Side-chain swaps in a minibinder against a bacterial flagellar protein

The starting design is a 63-residue, four-helix minibinder modelled against a bacterial flagellar protein. Its first three helices gather around one target helix, while the fourth lies along the target's N-terminal region. All structures and binding effects described here are computed, and none should be taken as an experimental result.

Target sequence: MSDSVNVRNCRKCGRIFNYVVGPILCPRCVEEQEKVFQVVKEYVIEHHGADIAEVSRECNVEPSQIQQWIREERLQFADDSPIRIPCEGCGAMIRSGRYCDKCKAAMTNGFREAMGVNKQPAAPTRQPSRNISERDRMRYL

Starting binder sequence: SARELLKELEKGIMPPVTIFYMVIKLVGDRRKVRKVYRVFRKFIKDPDYIYNLDYLYRKFLNQ

In silico complex, binder last:
């Protein structure tokens, strides 16, 4: 069936939904997960020494979900925390985020070259500082 | 703009698949989209994001 939307099964509840981008979760499960995230965030704020195992046990959340929030940099632990997660590109242990500095640099350099940004584009003779509304960036989420 | 998408990629908060979606929507140039796809495909290991990246690219090619 050719369709104008990507129909997927929700990874959490199995419900069919129209997928565009982001996590493979239907809107209801996204909302529920967000409520759980707020509980976890408050717990981590109140318990500075908590590790992933403690948060998982006390908030009843899978460790993989906590790890994902650390990758998204939505959940942060104390600076002296021993918590590390693997870089998605090479497996190097990092404190947070998706990629270590090496992989991030490689990916951004490749993107820059692909888009032509690191080469001087033929500069238009018009306004250099005008940009499209910065607030329109909210649409990409 | 390509410059703003680069800044988002450098921040590392936005998933690369989301940036790829924006490249398709805002740029749409077939050669640039293919090049970005090949770069991002090397670094995305999460199976859900791989599926999503491949889906977006194939859909773009069939337009």
């Amino acid at each position: 069936m050719s369709d104008s939307v990507n129909v997927r099964n929700c990874r959490k509840c199995g419900r069919i939904f129209n997928y565009v981008v982001g996590p493979i979760l239907c809107p209801r499960c996204v909302e529920e997960q967000e409520k759980v995230f707020q509980v976890v965030k408050e717990y981590v704020i109140e318990h500075h020494g908590a590790d992933i195992a403690e948060v998982s046990r006390e908030c009843n959340v899978e460790p993989s979900q906590i790890q994902q929030w650390i990758r998204e940099e939505r959940l942060q632990f104390a600076d002296d925390s021993p918590i590390r997660i693997p870089c998605e590109g090479c497996g190097a242990m990092i404190r947070s985020g998706r990629y270590c500095d090496k992989c991030k640099a490689a990916m951004t350099n490749g993107f820059r070259e692909a888009m032509g940004v690191n080469k001087q584009p033929a500069a238009p003779t018009r306004q250099p500082s005008r940009n499209i509304s910065e607030r329109d960036r909210m649409r990409y989420l | 703009s390509a410059r703003e998408l680069l800044k988002e990629l450098e921040k590392g908060i936005m998933p690369p698949v989301t940036i790829f979606y924006m490249v398709i929507k805002l740029v749409g140039d077939r050669r640039k989209v293919r090049k970005v796809y090949r770069v991002f495909r090397k670094f995305i290991k999460d199976p859900d994001y791989i599926y999503n990246l491949d889906y977006l690219y194939r859909k773009f090619l069939n337009q």

Binder residues L5, L6, L9, V23, V36 and F40 surround target F111 in a largely hydrophobic patch that extends to target M107 and M115. Binder F43 rests against target Y99, C103, A106 and M107. On the fourth helix, binder D48 forms a salt bridge with target R11. Swaps always refer to the binder, and each variant is built on and compared with the reference, the best design up to that point.

L5I/N52Q is expected to enhance affinity. Isoleucine at position 5 keeps the contact with target F111. N52 hydrogen-bonded to target Y19, whereas Q52, one methylene longer, still lies against that ring and bonds to target N6 and the backbone of V20. This extra polar reach may outweigh a few nonpolar contacts lost around the target helix, although the swaps are not tested separately. The variant becomes the reference.

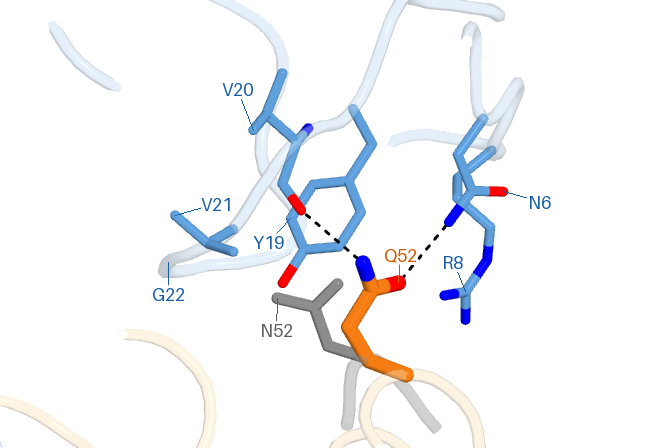
N52Q among target N6, R8, Y19 and V20, with the old side chain in gray, the new one in orange and target residues in blue. Here and below, any dashes link polar atoms that lie close in one sampled model; the text follows the consensus of the predictions, so the two can differ.

With L9Y/K32F, predicted affinity decreases sharply. In the reference, L9 fits among target M107, T108 and F111, and K32 lies against target M115. The variant cannot be placed reliably, so its new contacts are unknown. A bulky tyrosine may crowd the leucine site, but the phenylalanine could also be responsible. Neither swap is kept.

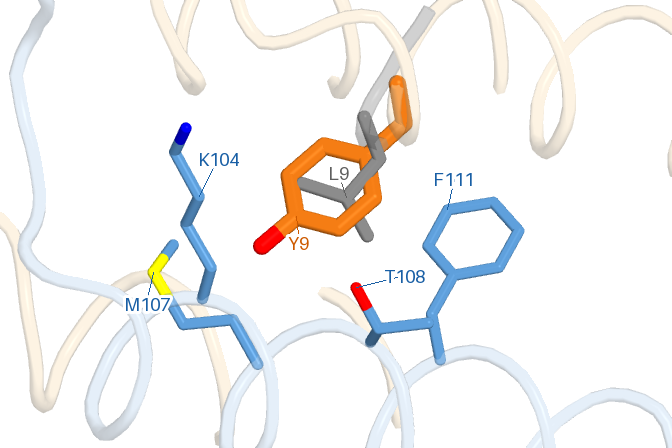
L9Y beside target K104, M107, T108 and F111.

F40L/F43S is expected to reduce affinity substantially and is discarded. F40 leaned on target M107, which L40 only grazes. S43 retains M107 but gives up the contacts of F43 with target Y99, C103 and A106, including a hydrogen bond from the binder backbone to Y99. Binder L9 and P16 also lose M107, suggesting that the smaller side chains leave this hydrophobic patch underfilled.

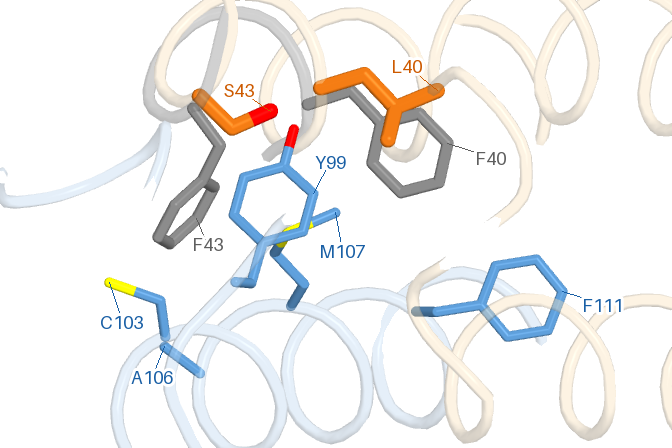
F43S and F40L with target Y99, C103, A106, M107 and F111.

For K11R/I13T, predicted affinity increases. Binder R11, like the lysine before it, only brushes target K104. T13 preserves the isoleucine's contact with target E72 and its backbone hydrogen bond to target R98, and adds a contact with target E73. A small hydroxyl-bearing residue plausibly suits these charged neighbours better than a hydrocarbon does, though arginine may also contribute. Both swaps enter the reference.

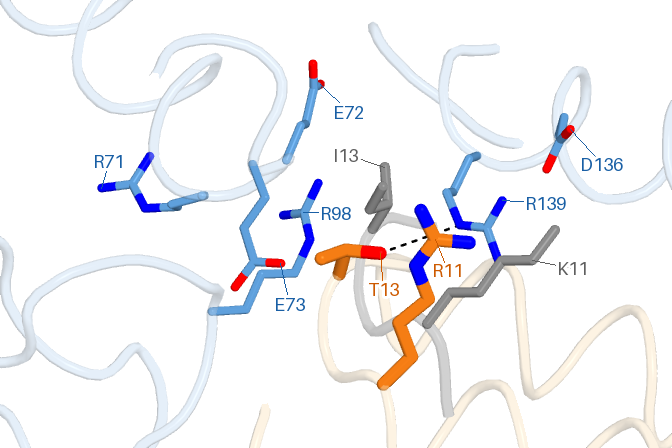
I13T and K11R with target R71, E72, E73 and R98.

L6K/Y55R lowers predicted affinity. L6 touched target F111 and R112, but K6 loses the ring and brings a positive charge close to the arginine. Y55 lay against target N6 and hydrogen-bonded to the backbone of target S4, while R55 finds no lasting partner. Charge repulsion and the lost tyrosine contacts are both reasonable explanations. The reference is unchanged.

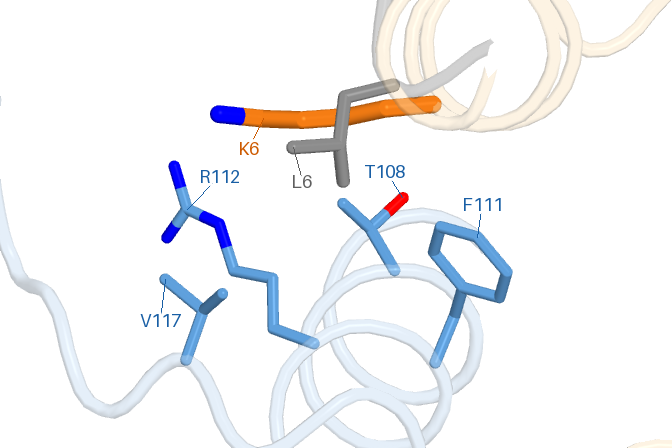
L6K near target T108, F111 and R112.

E8D/K32L is also expected to reduce affinity and is set aside. Neither acidic residue at position 8 engages the target consistently, and L32 meets target M115 just as the lysine did. Binder A2 loses touch with target F111, but the contacts offer no clear explanation. Aspartate's lower helix propensity is one possibility.

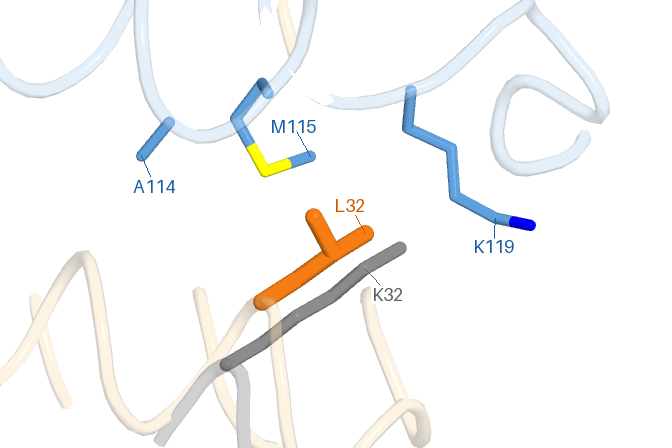
K32L beside target A114, M115 and K119.

G12H/V39A brings a large decrease in predicted affinity, and the reference stands. G12 formed a backbone-to-backbone hydrogen bond with target R98, and V39 sat against target G110. No dependable binding arrangement emerges for the variant. Glycine may allow a loop conformation that histidine disfavors, while alanine may be too short to cover the surface left open by the target's glycine.

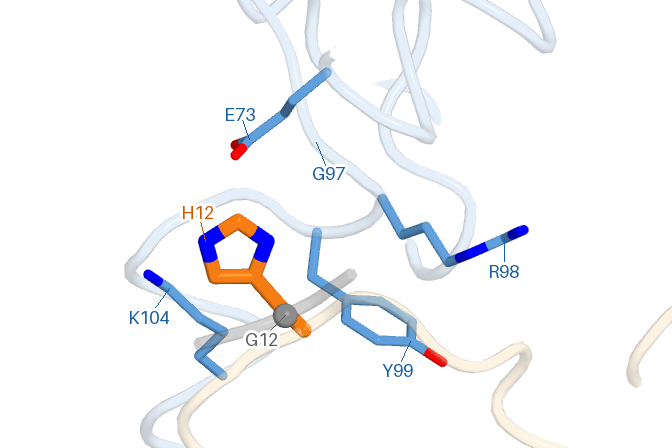
G12H near target E73, G97, R98, Y99 and K104.

R3D/E10D leaves predicted affinity essentially unchanged. Position 3 has no persistent target contact with either charge. Shortening E10 to aspartate removes its salt bridge with target R112, and a hydrogen bond from the binder backbone to target K104 appears instead. That salt bridge therefore seems dispensable in this setting. The swaps are not carried forward.

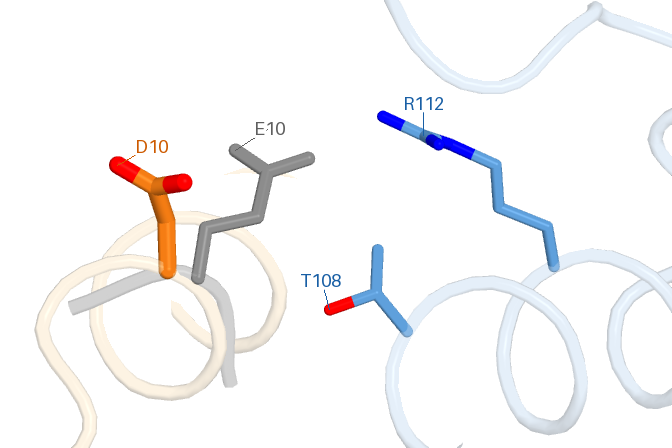
E10D with target T108 and R112.

With T13Q/M22Y, predicted affinity falls. Q13 keeps the backbone hydrogen bond to target R98 but loses threonine's contacts with target E72 and E73, so compact, branched shape may matter here as well as polarity. Neither residue at position 22 holds a target contact, yet neighbouring V23 parts from target F111, which could reflect repacking around the tyrosine. The reference is retained.

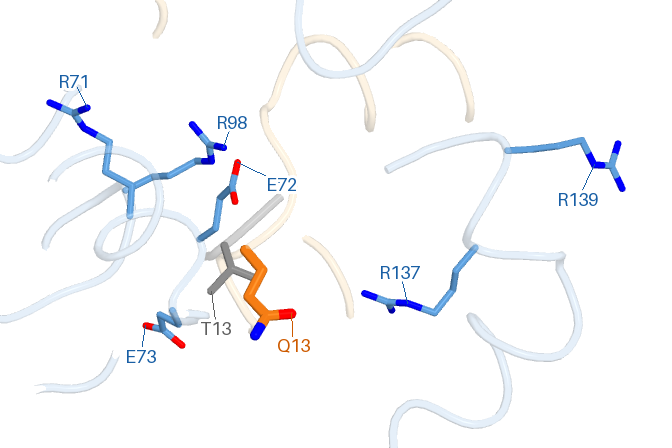
T13Q near target R71, E72, E73 and R98.

L6E/P15L is expected to enhance affinity. E6 maintains leucine's contacts with target F111 and R112 and adds a salt bridge to the arginine, the charge complement that lysine could not supply. P15 touched only target R98, whereas L15 also reaches target G22 and P23. Binder T18 gains a hydrogen bond to the G22 backbone, and binder L9 regains target T108. Both swaps plausibly help, and the pair is carried into the new reference.

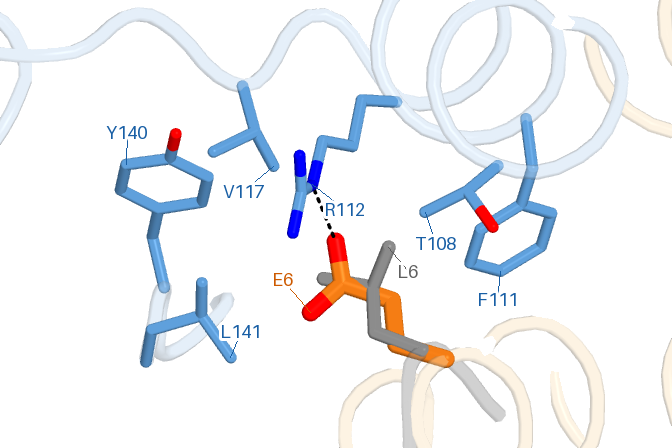
L6E beside target T108, F111 and R112.

For K32Y/Y49L, predicted affinity decreases markedly. Y32 continues to touch target M115, but L49 no longer reaches target I24 as the tyrosine did. Binder L15, T18 and Y21 lose their links to target P23, G22 and V21, respectively. The aromatic ring at position 49 may help seat the binder on this loop, although a cost from Y32 cannot be excluded. The variant is dropped.

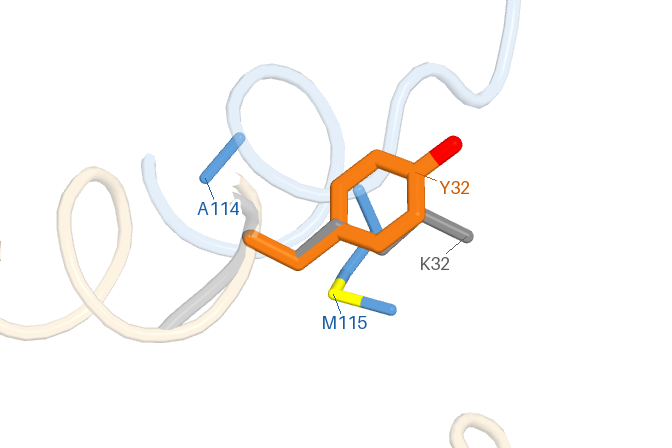
K32Y beside target A114 and M115, with the old binder superimposed on the new pose.

I5G/K59R is expected to reduce affinity and is not adopted. R59 touches target S4 as the lysine did, while G5 keeps only a trace of isoleucine's contact with target F111. Nearby contacts rearrange, with binder A2 moving from F111 to target M115 and binder F40 picking up F111. Glycine is the likelier cause, since it removes hydrophobic surface and tends to destabilize helices.

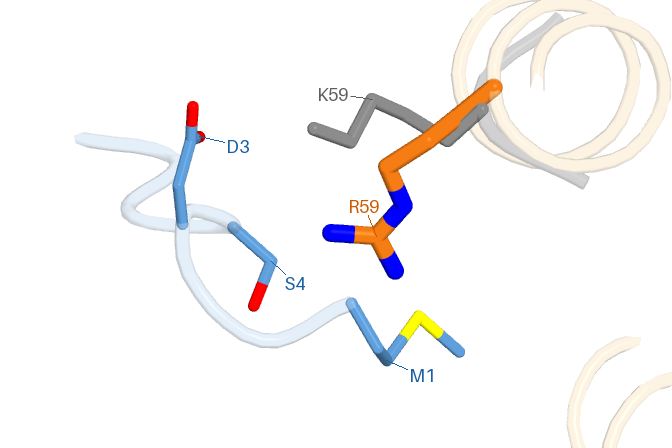
K59R near target M1, D3 and S4.

M14D/Y49D causes a steep drop in predicted affinity. M14 had marginal contact with target R98, and D14 has no consistent partner. D49 gives up target I24 and sits close to the like charge of target E88. As in the variant carrying L49, the binder's L15 contact with target P23 and T18 bond to target G22 disappear, supporting a role for tyrosine in holding this region together. The reference remains in place.

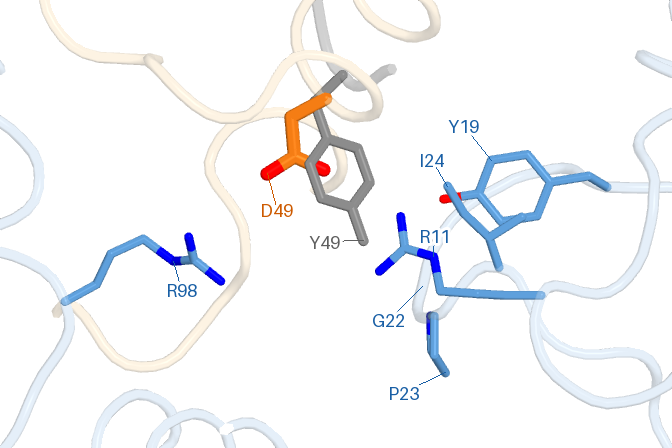
Y49D near target R11, Y19, G22, P23 and I24.

L9K/E10S is expected to reduce affinity greatly. K9 abandons target M107, T108 and F111, and S10 loses glutamate's bonds to target K104 and R112. The binder shifts, drawing A2, I5 and E6 away from F111, while binder R11 finds a salt bridge with target E34. Because the position 10 salt bridge was lost earlier without apparent cost, placing a charge in the hydrophobic leucine site is the more probable cause. The swaps are discarded.

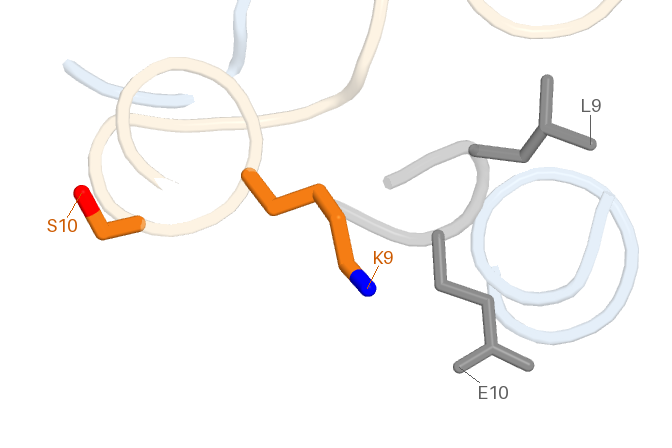
L9K and E10S, with the old binder superimposed on the new pose and no target residue near enough to show.

With L15N/V23I, predicted affinity decreases, so the reference is kept. N15 retains target R98 but loses target G22 and P23, and the bond from binder T18 to G22 goes too. I23 still touches target F111, though binder A2 and V36 no longer do. Asparagine may be too short and polar for the loop surface, and the larger isoleucine may disturb its neighbours.

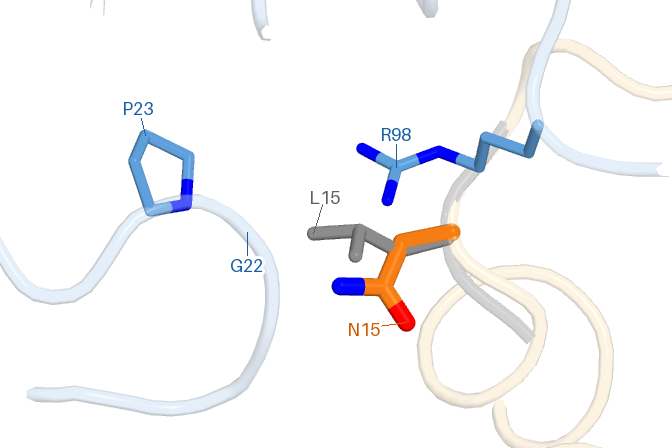
L15N with target G22, P23 and R98.

R11S/L15F is expected to reduce affinity and is not retained. Binder S11 skims target K104 much as arginine did, and F15 keeps leucine's contacts with target G22, P23 and R98. Apart from a distant contact lost between binder K59 and target S4, the interface looks alike, so the contacts do not explain the decrease.

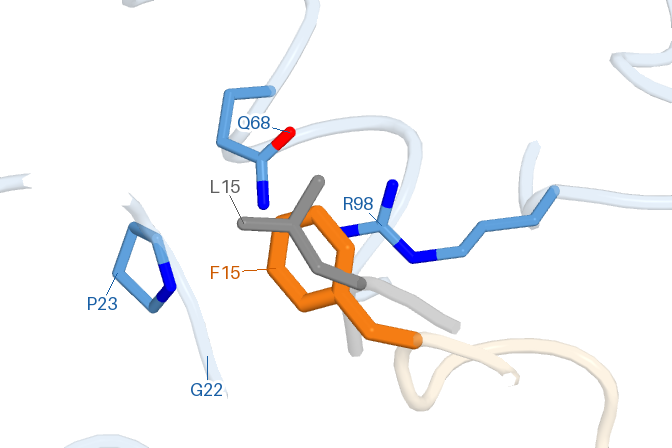
L15F near target G22, P23, Q68 and R98.

The best design overall is the reference established by L6E/P15L, which carries L5I/L6E/K11R/I13T/P15L/N52Q. Its interface is modelled with confidence, and its predicted affinity is far higher than that of the starting design.

Final binder sequence: SAREIEKELERGTMLPVTIFYMVIKLVGDRRKVRKVYRVFRKFIKDPDYIYQLDYLYRKFLNQ

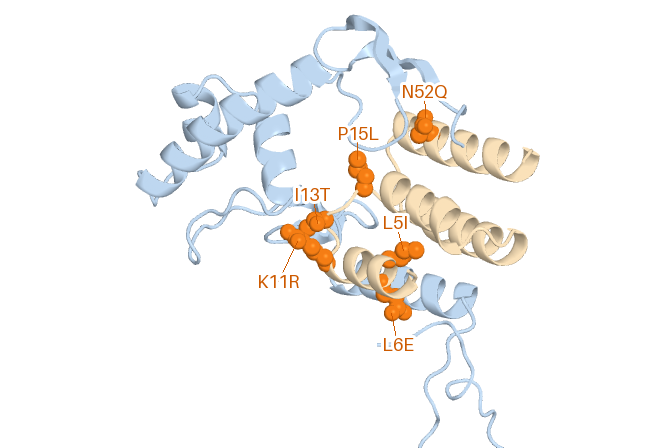
The final complex, with the target in pale blue, the binder in pale orange and side chains that differ from the start as orange spheres.

The predictions favor a binder that covers target M107 and F111 with well-fitted hydrophobic side chains: isoleucine at binder position 5, leucine at 9, valine at 23 and 39, and phenylalanine at 40 and 43. At the edge of this patch they favor glutamate at 6, opposite target R112. The binder loop fares best with glycine at 12 and threonine at 13, whose backbones bond to target R98, and leucine at 15 against target G22 and P23. On the fourth helix, the preferred residues are tyrosine at 49 against target I24, glutamine at 52 reaching target N6 and V20, and tyrosine at 55 beside N6.

Because every variant pairs swaps, these preferences remain inferences. The predictions argue against lysine or tyrosine at binder position 9, positive charge at 6, glycine at 5, added bulk at 12, shrinking the phenylalanines at 40 and 43, and replacing tyrosine at 49 with leucine or aspartate. Extra hydrophobicity alone is not favored either, since every variant that exchanges binder K32 for leucine or an aromatic residue has lower predicted affinity.